# Nanobody design against a contact-dependent growth inhibition immunity protein

The target is a contact-dependent growth inhibition system immunity protein from Methyloversatilis.

Target sequence: MNDDFPNLGEFLGCYFHQDWPCDDESAIAVVERYLREWPSDEVQVVVKEIGQLLEEAESEENLRTTVMKLGSYYEVGADGLTYRDWLKSVSDRLAAG

Starting nanobody, numbered sequentially along the chain: QVQLQESGGGLVEAGGSLRLSCLGSGLFSSIAIVGWFRQAPGKEREFVASIKMSRGSTNYADSVKGRFTISRDNAKNTVYLQMSSLKPEDTAVYYCAGYQIGYAPVWGQGTQVTVSS

Folding the sequences together gives this model.
């Protein structure tokens, strides 16, 4: 399932789960809640895996399908973002802790 | 399906200890993360401690570091919160939550901890 991105998959699948809008009002709020619930060293493992994914991905479609396979139900395009730009913004926010 | 049930709460004097248990039933092996949270009357629910079930990595709120220990017993489908050096500020309902890939977290009903002076 998440052989290359196990920690990113835990973040995406557990926090952007099928009913995530019941938990948080926005994707930004999900990220902020994750930062409150986990220490910096765990969060930085996710940052590393996002960077790896962004380096390896060949296209926007490849990013979208990978993120969905990791367990995310957030439709990034519905908010007018590309998956690449969204993932970069999430990585930047998580890295700043 | 997974269900969680807390136990072990009660009344204890300041400086005392309690061990809370979070017993899982059903597909407990599908739980990736277990967390303990607490809520005092009139306050927002706050994070206490968590454990990643695959690696055993743990995290603690600053207010409980050095006093509380989260652990797991895979054979019993149970996660524990060992609380020591308890303070009146620790008085709250304690909840365990189980996080699953792709699904909403599962919450227990809560167990009351009351620390008297």
């Amino acid at each position: 399932m998440n052989d290359d991105f196990p920690n990113l998959g835990e973040f995406l699948g557990c926090y952007f789960h099928q009913d995530w809008p019941c938990d948080d009002e926005s994707a930004i709020a999900v990220v902020e809640r994750y930062l409150r619930e986990w220490p910096s060293d765990e969060v930085q493992v996710v940052v590393k895996e996002i960077g790896q994914l962004l380096e390896e991905a060949e296209s926007e479609e490849n990013l979208r399908t990978t993120v969905m396979k990791l367990g995310s139900y957030y439709e990034v395009g519905a908010d007018g973002l590309t998956y690449r730009d969204w993932l970069k913004s999430v990585s930047d926010r998580l890295a700043a802790g | 399906q997974v269900q969680l049930q807390e136990s072990g709460g009660g009344l204890v004097e300041a400086g005392g200890s309690l061990r809370l248990s979070c017993l899982g039933s059903g597909l407990f092996s599908s739980i990736a993360i277990v967390g303990w949270f607490r809520q005092a009357p009139g306050k927002e629910r706050e994070f206490v401690a968590s454990i990643k079930m695959s690696r055993g990595s743990t995290n603690y709120a600053d207010s409980v570091k050095g006093r509380f220990t989260i652990s797991r017993d895979n054979a019993k489908n149970t996660v524990y919160l060992q609380m020591s050096s308890l303070k009146p500020e620790d008085t709250a309902v304690y909840y365990c939550a189980g996080y699953q890939i792709g699904y909403a977290p599962v919450w227990g009903q809560g167990t009351q901890v009351t620390v008297s002076s």

All structures and binding effects here come from computation, not from measurement.

## Step 1: I33N, K52G, R55K, S57G

The starting nanobody is the first template. Its I33, in CDR1, rests against target W38. In CDR2, K52 and R55 hydrogen-bond to target N7, K52 forms salt bridges with target E10 and E42, and S57 has no lasting contact.

When these replacements enter the template, predicted binding is greatly weakened. No reliable pose emerges. Losing a hydrophobic contact and the lysine's charge pairing together is a plausible cause, and the template stays.

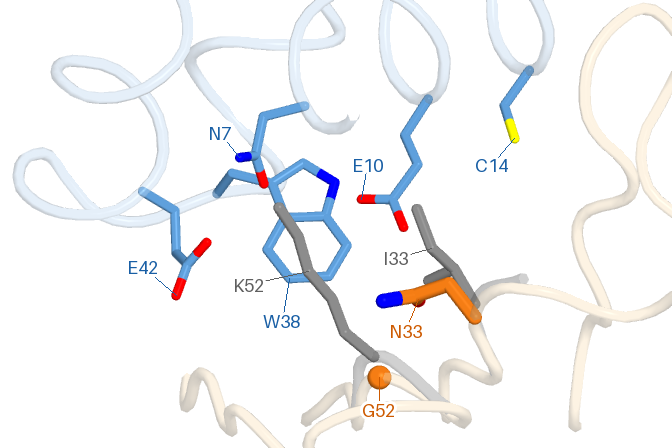
I33N and K52G near target N7, E10, W38 and E42, with old side chains gray, new ones orange and target residues blue. Only one of the repeated predictions is pictured each time, with dashes for its possible hydrogen bonds; the text follows the consensus of the predictions, so the two can differ.

## Step 2: S30R, R55T, Y99F

Binder S30 makes no stable contact, and R55 bonds to target N7. In CDR3, Y99 lies against target C14 and Y15 and hydrogen-bonds to E37.

The variant's predicted affinity comes out behind the template's. Neither R30 nor T55 engages the target. F99 keeps the ring contacts and adds target W38, but cannot bond to E37. The lost hydrogen bonds may contribute, though neither is tested alone.

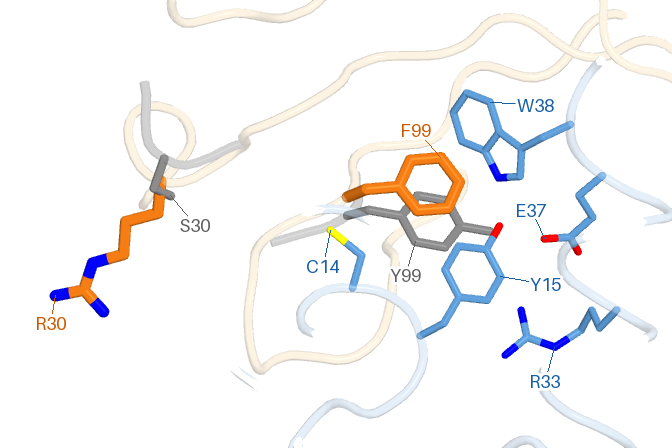
Y99F and S30R, with target C14, Y15, E37 and W38.

## Step 3: K52W, A104R

Binder K52 serves target N7, E10 and E42, while A104 in CDR3 only grazes target H17.

Our model estimates that this pair sharply diminishes binding. It finds no dependable pose, and the template stands. The likelier culprit is K52W, which puts a bulky neutral ring where a positive charge met the glutamates.

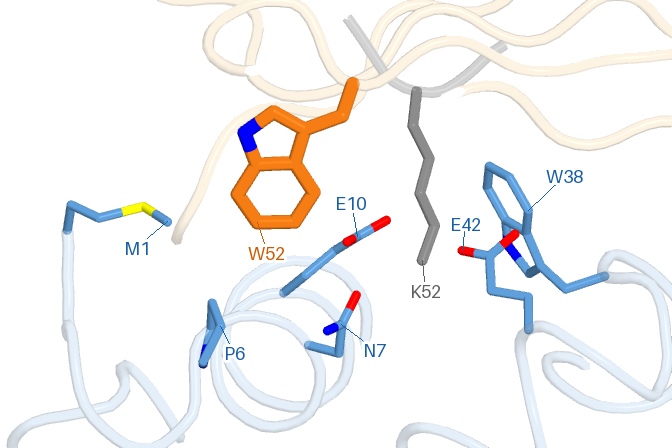
K52W beside target N7, E10, W38 and E42.

## Step 4: R55L, N59M

In CDR2, binder R55 bonds to target N7, and N59 sits against target P39.

These replacements appear inconsequential for predicted binding, so the template is retained. L55 loses hold of the target, and Y99 loses its bond to target E37. Meanwhile M59 extends along target P39, D41 and E42, and K52 and A104 settle against target E10 and H17. Gains may offset losses, and R55 seems dispensable in this setting.

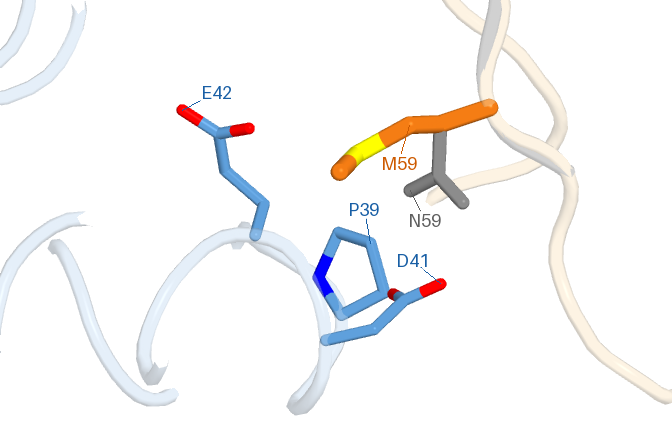
N59M alongside target P39, D41 and E42.

## Step 5: S50D, Y99F, P105L

Binder S50, in CDR2, lies against target W38. Y99 contacts target C14, Y15 and E37, and P105 in CDR3 brushes target H17 and D23.

With these replacements, modelled binding is severely weakened. No credible pose is found, and none of them is kept. Pressing an aspartate against tryptophan on an acidic surface could be costly, but this remains conjecture.

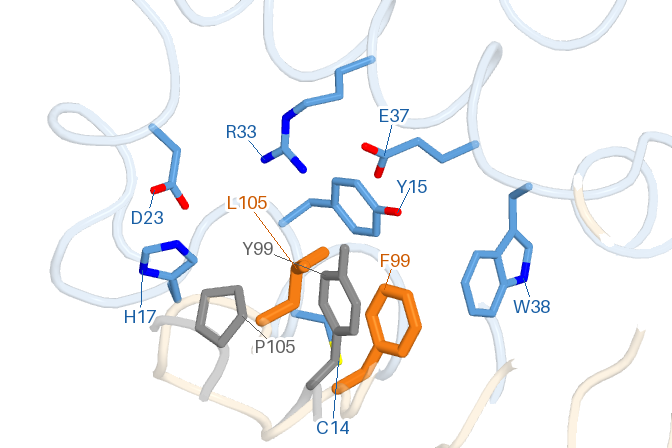
Y99F and P105L, with target C14, Y15, H17, D23 and E37.

## Step 6: G102R, Y103Q

In CDR3, binder G102 makes backbone-to-backbone hydrogen bonds with target G13 and Q18, and Y103 leans on Q18.

Set against the template, the variant's computed affinity comes out ahead, and it becomes the new template. R102 preserves the backbone pairing, bonds to the backbone of target M68 and K69, and lies along G71 and Y73. Q103 only skims target H17 and Q18, so the arginine's reach probably explains the gain.

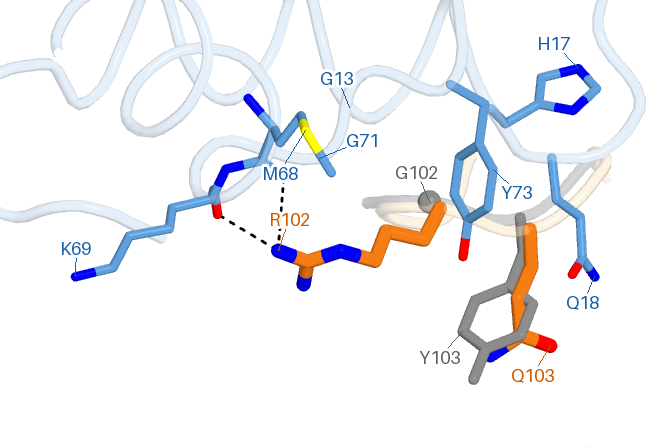
G102R and Y103Q, with target G13, Q18, M68, K69 and Y73.

## Step 7: T58N, A104N

Binder T58, in CDR2, lightly touches target P39, as A104 does target H17 and D19.

The model estimates that these replacements diminish binding, and both are dropped. N58 loses its slight contact, while N104 hydrogen-bonds to target H17 and fits against H17 and D19. The contacts do not explain the decline.

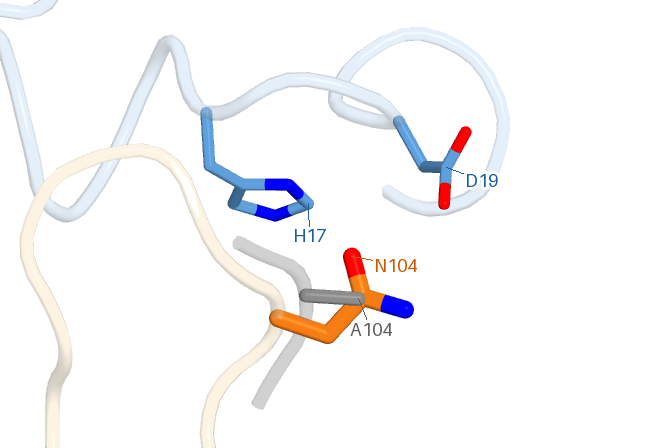
A104N next to target H17 and D19.

## Step 8: T58R, R102I

Binder T58 grazes target P39. R102 combines its backbone pairing with contacts to target M68, K69, G71 and Y73.

This pair appears highly detrimental to predicted binding and is discarded. R58 finds no partner. I102 retains the pairing and touches target Q18, G71 and Y73, but cannot bond to M68 or K69. That loss may contribute, as may removing T58, which also went in step 7.

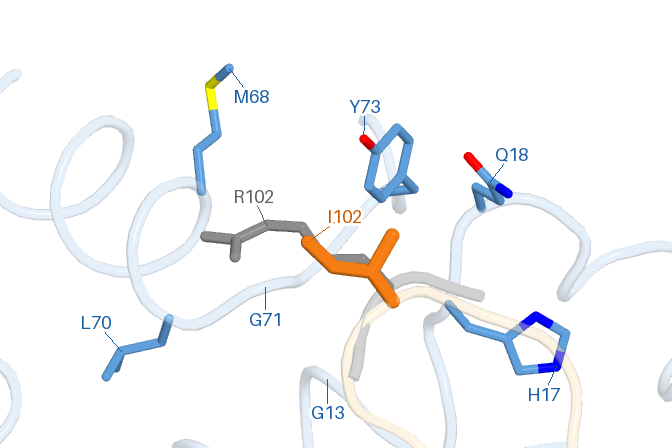
R102I among target G13, Q18, M68, G71 and Y73.

## Step 9: Y99F, R102G, A104R

In this template, binder Y99 lies against target C14 and Y15, R102 reaches target M68, K69, G71 and Y73, and A104 brushes target H17 and D19.

When all three are introduced, predicted binding improves, giving a new template. F99 adds target W38, and R104 lies against target H17 and forms a salt bridge with D23. G102 keeps only the backbone pairing, and N59 trades target P39 for a bond to D41.

The new ring contact and salt bridge plausibly outweigh the losses. Y99F and A104R both occurred in weaker variants earlier, where their companions may have been responsible.

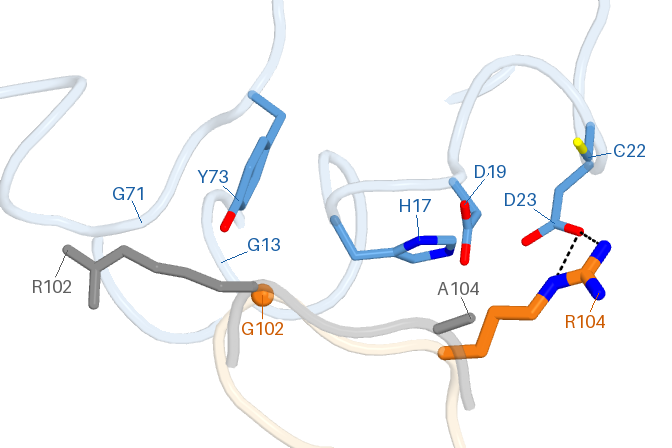
R102G and A104R, with target G13, H17, D23 and Y73.

## Step 10: A32L, Q103Y

Binder A32, in CDR1, has no persistent contact. Q103 skims target G13, C14, H17 and Q18.

The predicted affinity of this variant falls behind the template's, so it is set aside. L32 just reaches target E10, Y103 rests on target Q18, and R55 loses its bond to target N7. The leucine may disturb the neighboring CDR2 loop.

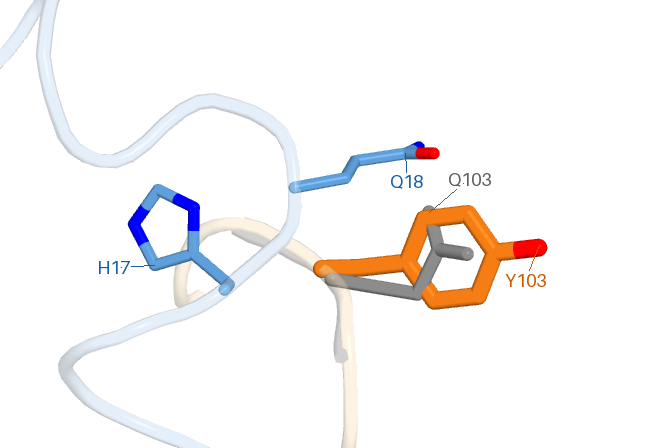
Q103Y beside target H17 and Q18.

## Step 11: S54R, I101K, Q103Y, P105S

Binder S54, in CDR2, does not engage the target. In CDR3, I101 touches target G13, Q103 skims the surface around target Q18, and P105 grazes target H17.

Our model estimates that this set boosts binding, and all four replacements join the template. K101 stretches across target G9 and G13, and Y103 again rests on Q18. R54 and S105 have no stable contacts. Closer packing and more positive charge facing an acidic target could both help. The return of Y103 also casts suspicion on A32L in step 10.

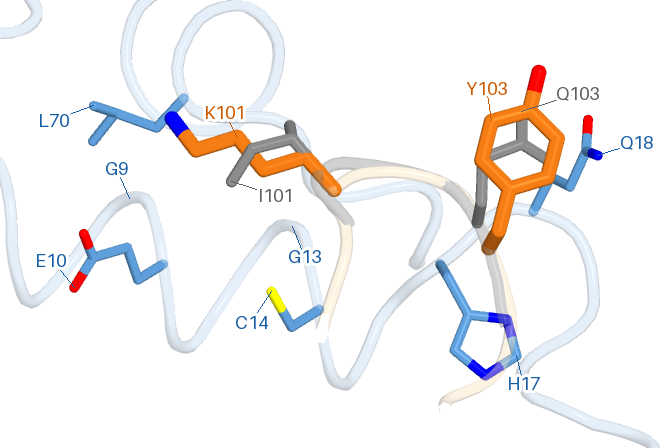
I101K and Q103Y, with target G9, E10, G13 and Q18.

## Step 12: R55Q, G102P

Binder R55 now lies against target P6, bonds to N7 and forms a salt bridge with E10. G102 pairs with the backbone of target G13 and Q18.

These replacements appear very harmful to modelled binding, and the template holds. Q55 disengages. P102 touches target Y73 and keeps the Q18 bond but loses G13, consistent with proline's missing amide hydrogen. Binder K52 also loses its salt bridges, and I33 leaves target W38. New contacts from framework F37 and E44 apparently cannot compensate.

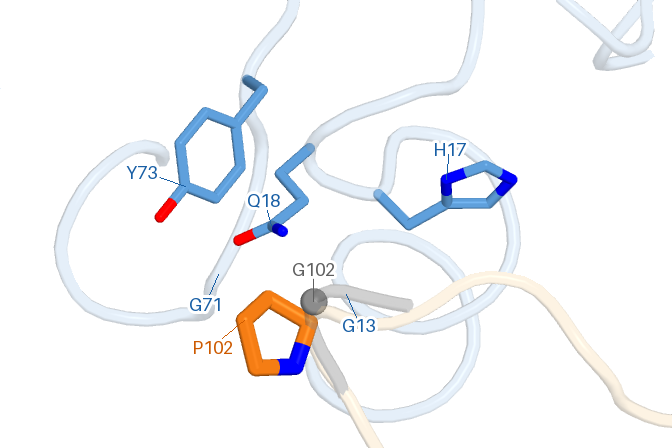
G102P near target G13, Q18 and Y73.

## Step 13: R55T, F99R, Q100A, R104K

Binder R55 engages target P6, N7 and E10. F99 nestles against target C14, Y15 and W38, while Q100 brushes G13 and C14. R104 contacts target H17 and D19 and pairs with D23.

Once these replacements are made, predicted binding is much weakened, so the template stays. The pose shifts, T55 disengages and K104 lacks the D23 salt bridge. A100 still only brushes the target. R99 bonds to target Y15 and E37, but leaves W38 and approaches the like-charged target R33. This site probably suits a neutral ring better.

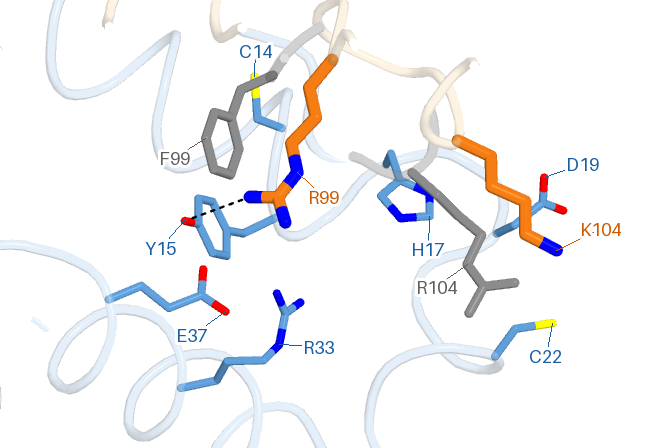
F99R and R104K, with target C14, Y15, H17, R33 and E37.

## Step 14: I33L, N59D

Binder I33 sits against target E10 and W38, and N59 hydrogen-bonds to target D41 and E42.

The variant's computed affinity comes out far behind, leaving the template unchanged. L33 keeps the same partners, whereas D59 places a negative charge beside target D41 and E42. Repulsion is the likely cause, especially as neutral methionine was tolerated in step 4.

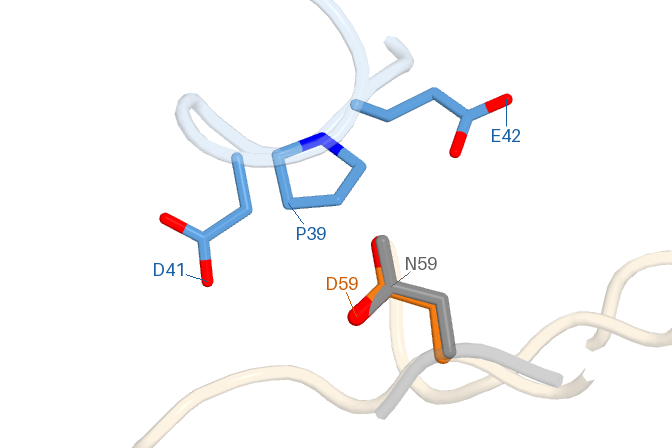
N59D facing target P39, D41 and E42.

## Step 15: S50K, R54Q, F99Y, G102M

Binder S50 and F99 both touch target W38, and F99 also touches C14 and Y15. R54 has no fixed partner, and G102 makes its backbone bonds.

The model estimates that these replacements greatly diminish binding, and none is adopted. K50 still meets target W38, Q54 stays unengaged, and M102 keeps the backbone bonds while adding target Y73. However, Y99 retains only target C14, and N59 loses its bond to target E42. The long lysine may crowd the area around W38.

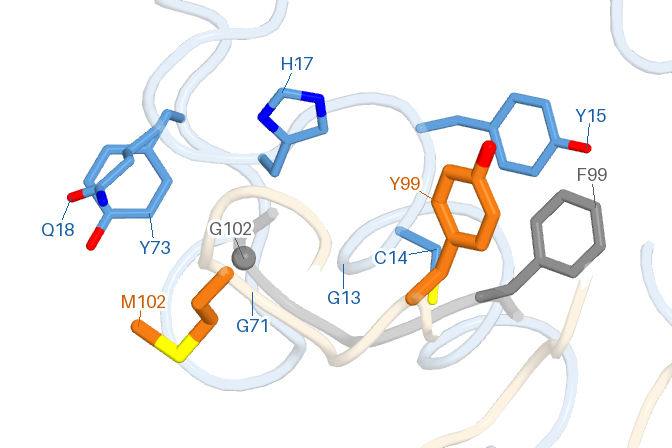
G102M and F99Y, with target G13, C14, Y15, Q18 and Y73.

## Step 16: S30R, R55I, K101R, R104A

Binder S30 lacks a partner, and K101 covers target G9 and G13. R55 and R104 form salt bridges with target E10 and D23, respectively.

This set appears strongly detrimental to predicted binding, and the template remains. R30 and I55 make no lasting contact, and A104 only grazes target H17 and D23. R101 bonds to the backbone of target P6 and lies along G9 and E10, which probably cannot repay the lost salt bridges.

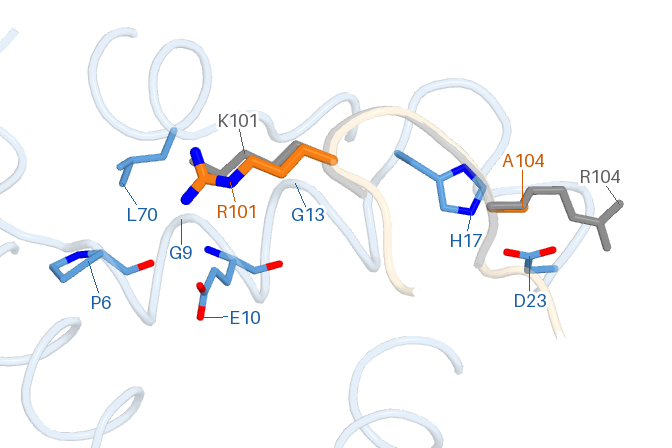
K101R and R104A, with target P6, G9, E10, H17 and D23.

## The final design

The best design comes from step 11 and differs from the start by S54R, Y99F, I101K, A104R and P105S. It is predicted to bind far better than the starting nanobody, with a confidently modelled interface.

Final sequence: QVQLQESGGGLVEAGGSLRLSCLGSGLFSSIAIVGWFRQAPGKEREFVASIKMRRGSTNYADSVKGRFTISRDNAKNTVYLQMSSLKPEDTAVYYCAGFQKGYRSVWGQGTQVTVSS

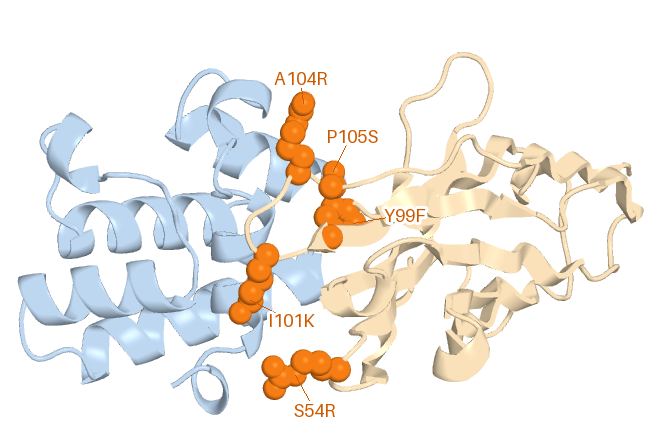
The final complex, with the target pale blue, the binder pale orange and side chains that differ from the start as orange spheres.

## What this target wants

The predictions favor positive side chains facing the target's acidic residues. Binder K52 pairs with target E10 and E42, R55 with E10, R104 with D23, and framework R45 with E37. Beside target D41 and E42, binder position 59 does best uncharged, as asparagine or methionine.

They also favor close packing around target W38, supplied by binder I33, F47, a small S50 and F99, whose ring also covers target C14 and Y15. Binder position 102 needs a backbone able to pair with target G13 and Q18, which both glycine and arginine provide. On either side, K101 covers target G9 and G13, and Y103 rests on Q18.

The modelled results argue against replacing binder K52 or T58, and against aspartate at 59, proline at 102, or a charge at 50 or 99. Every step changes several residues at once, so each of these preferences is an inference.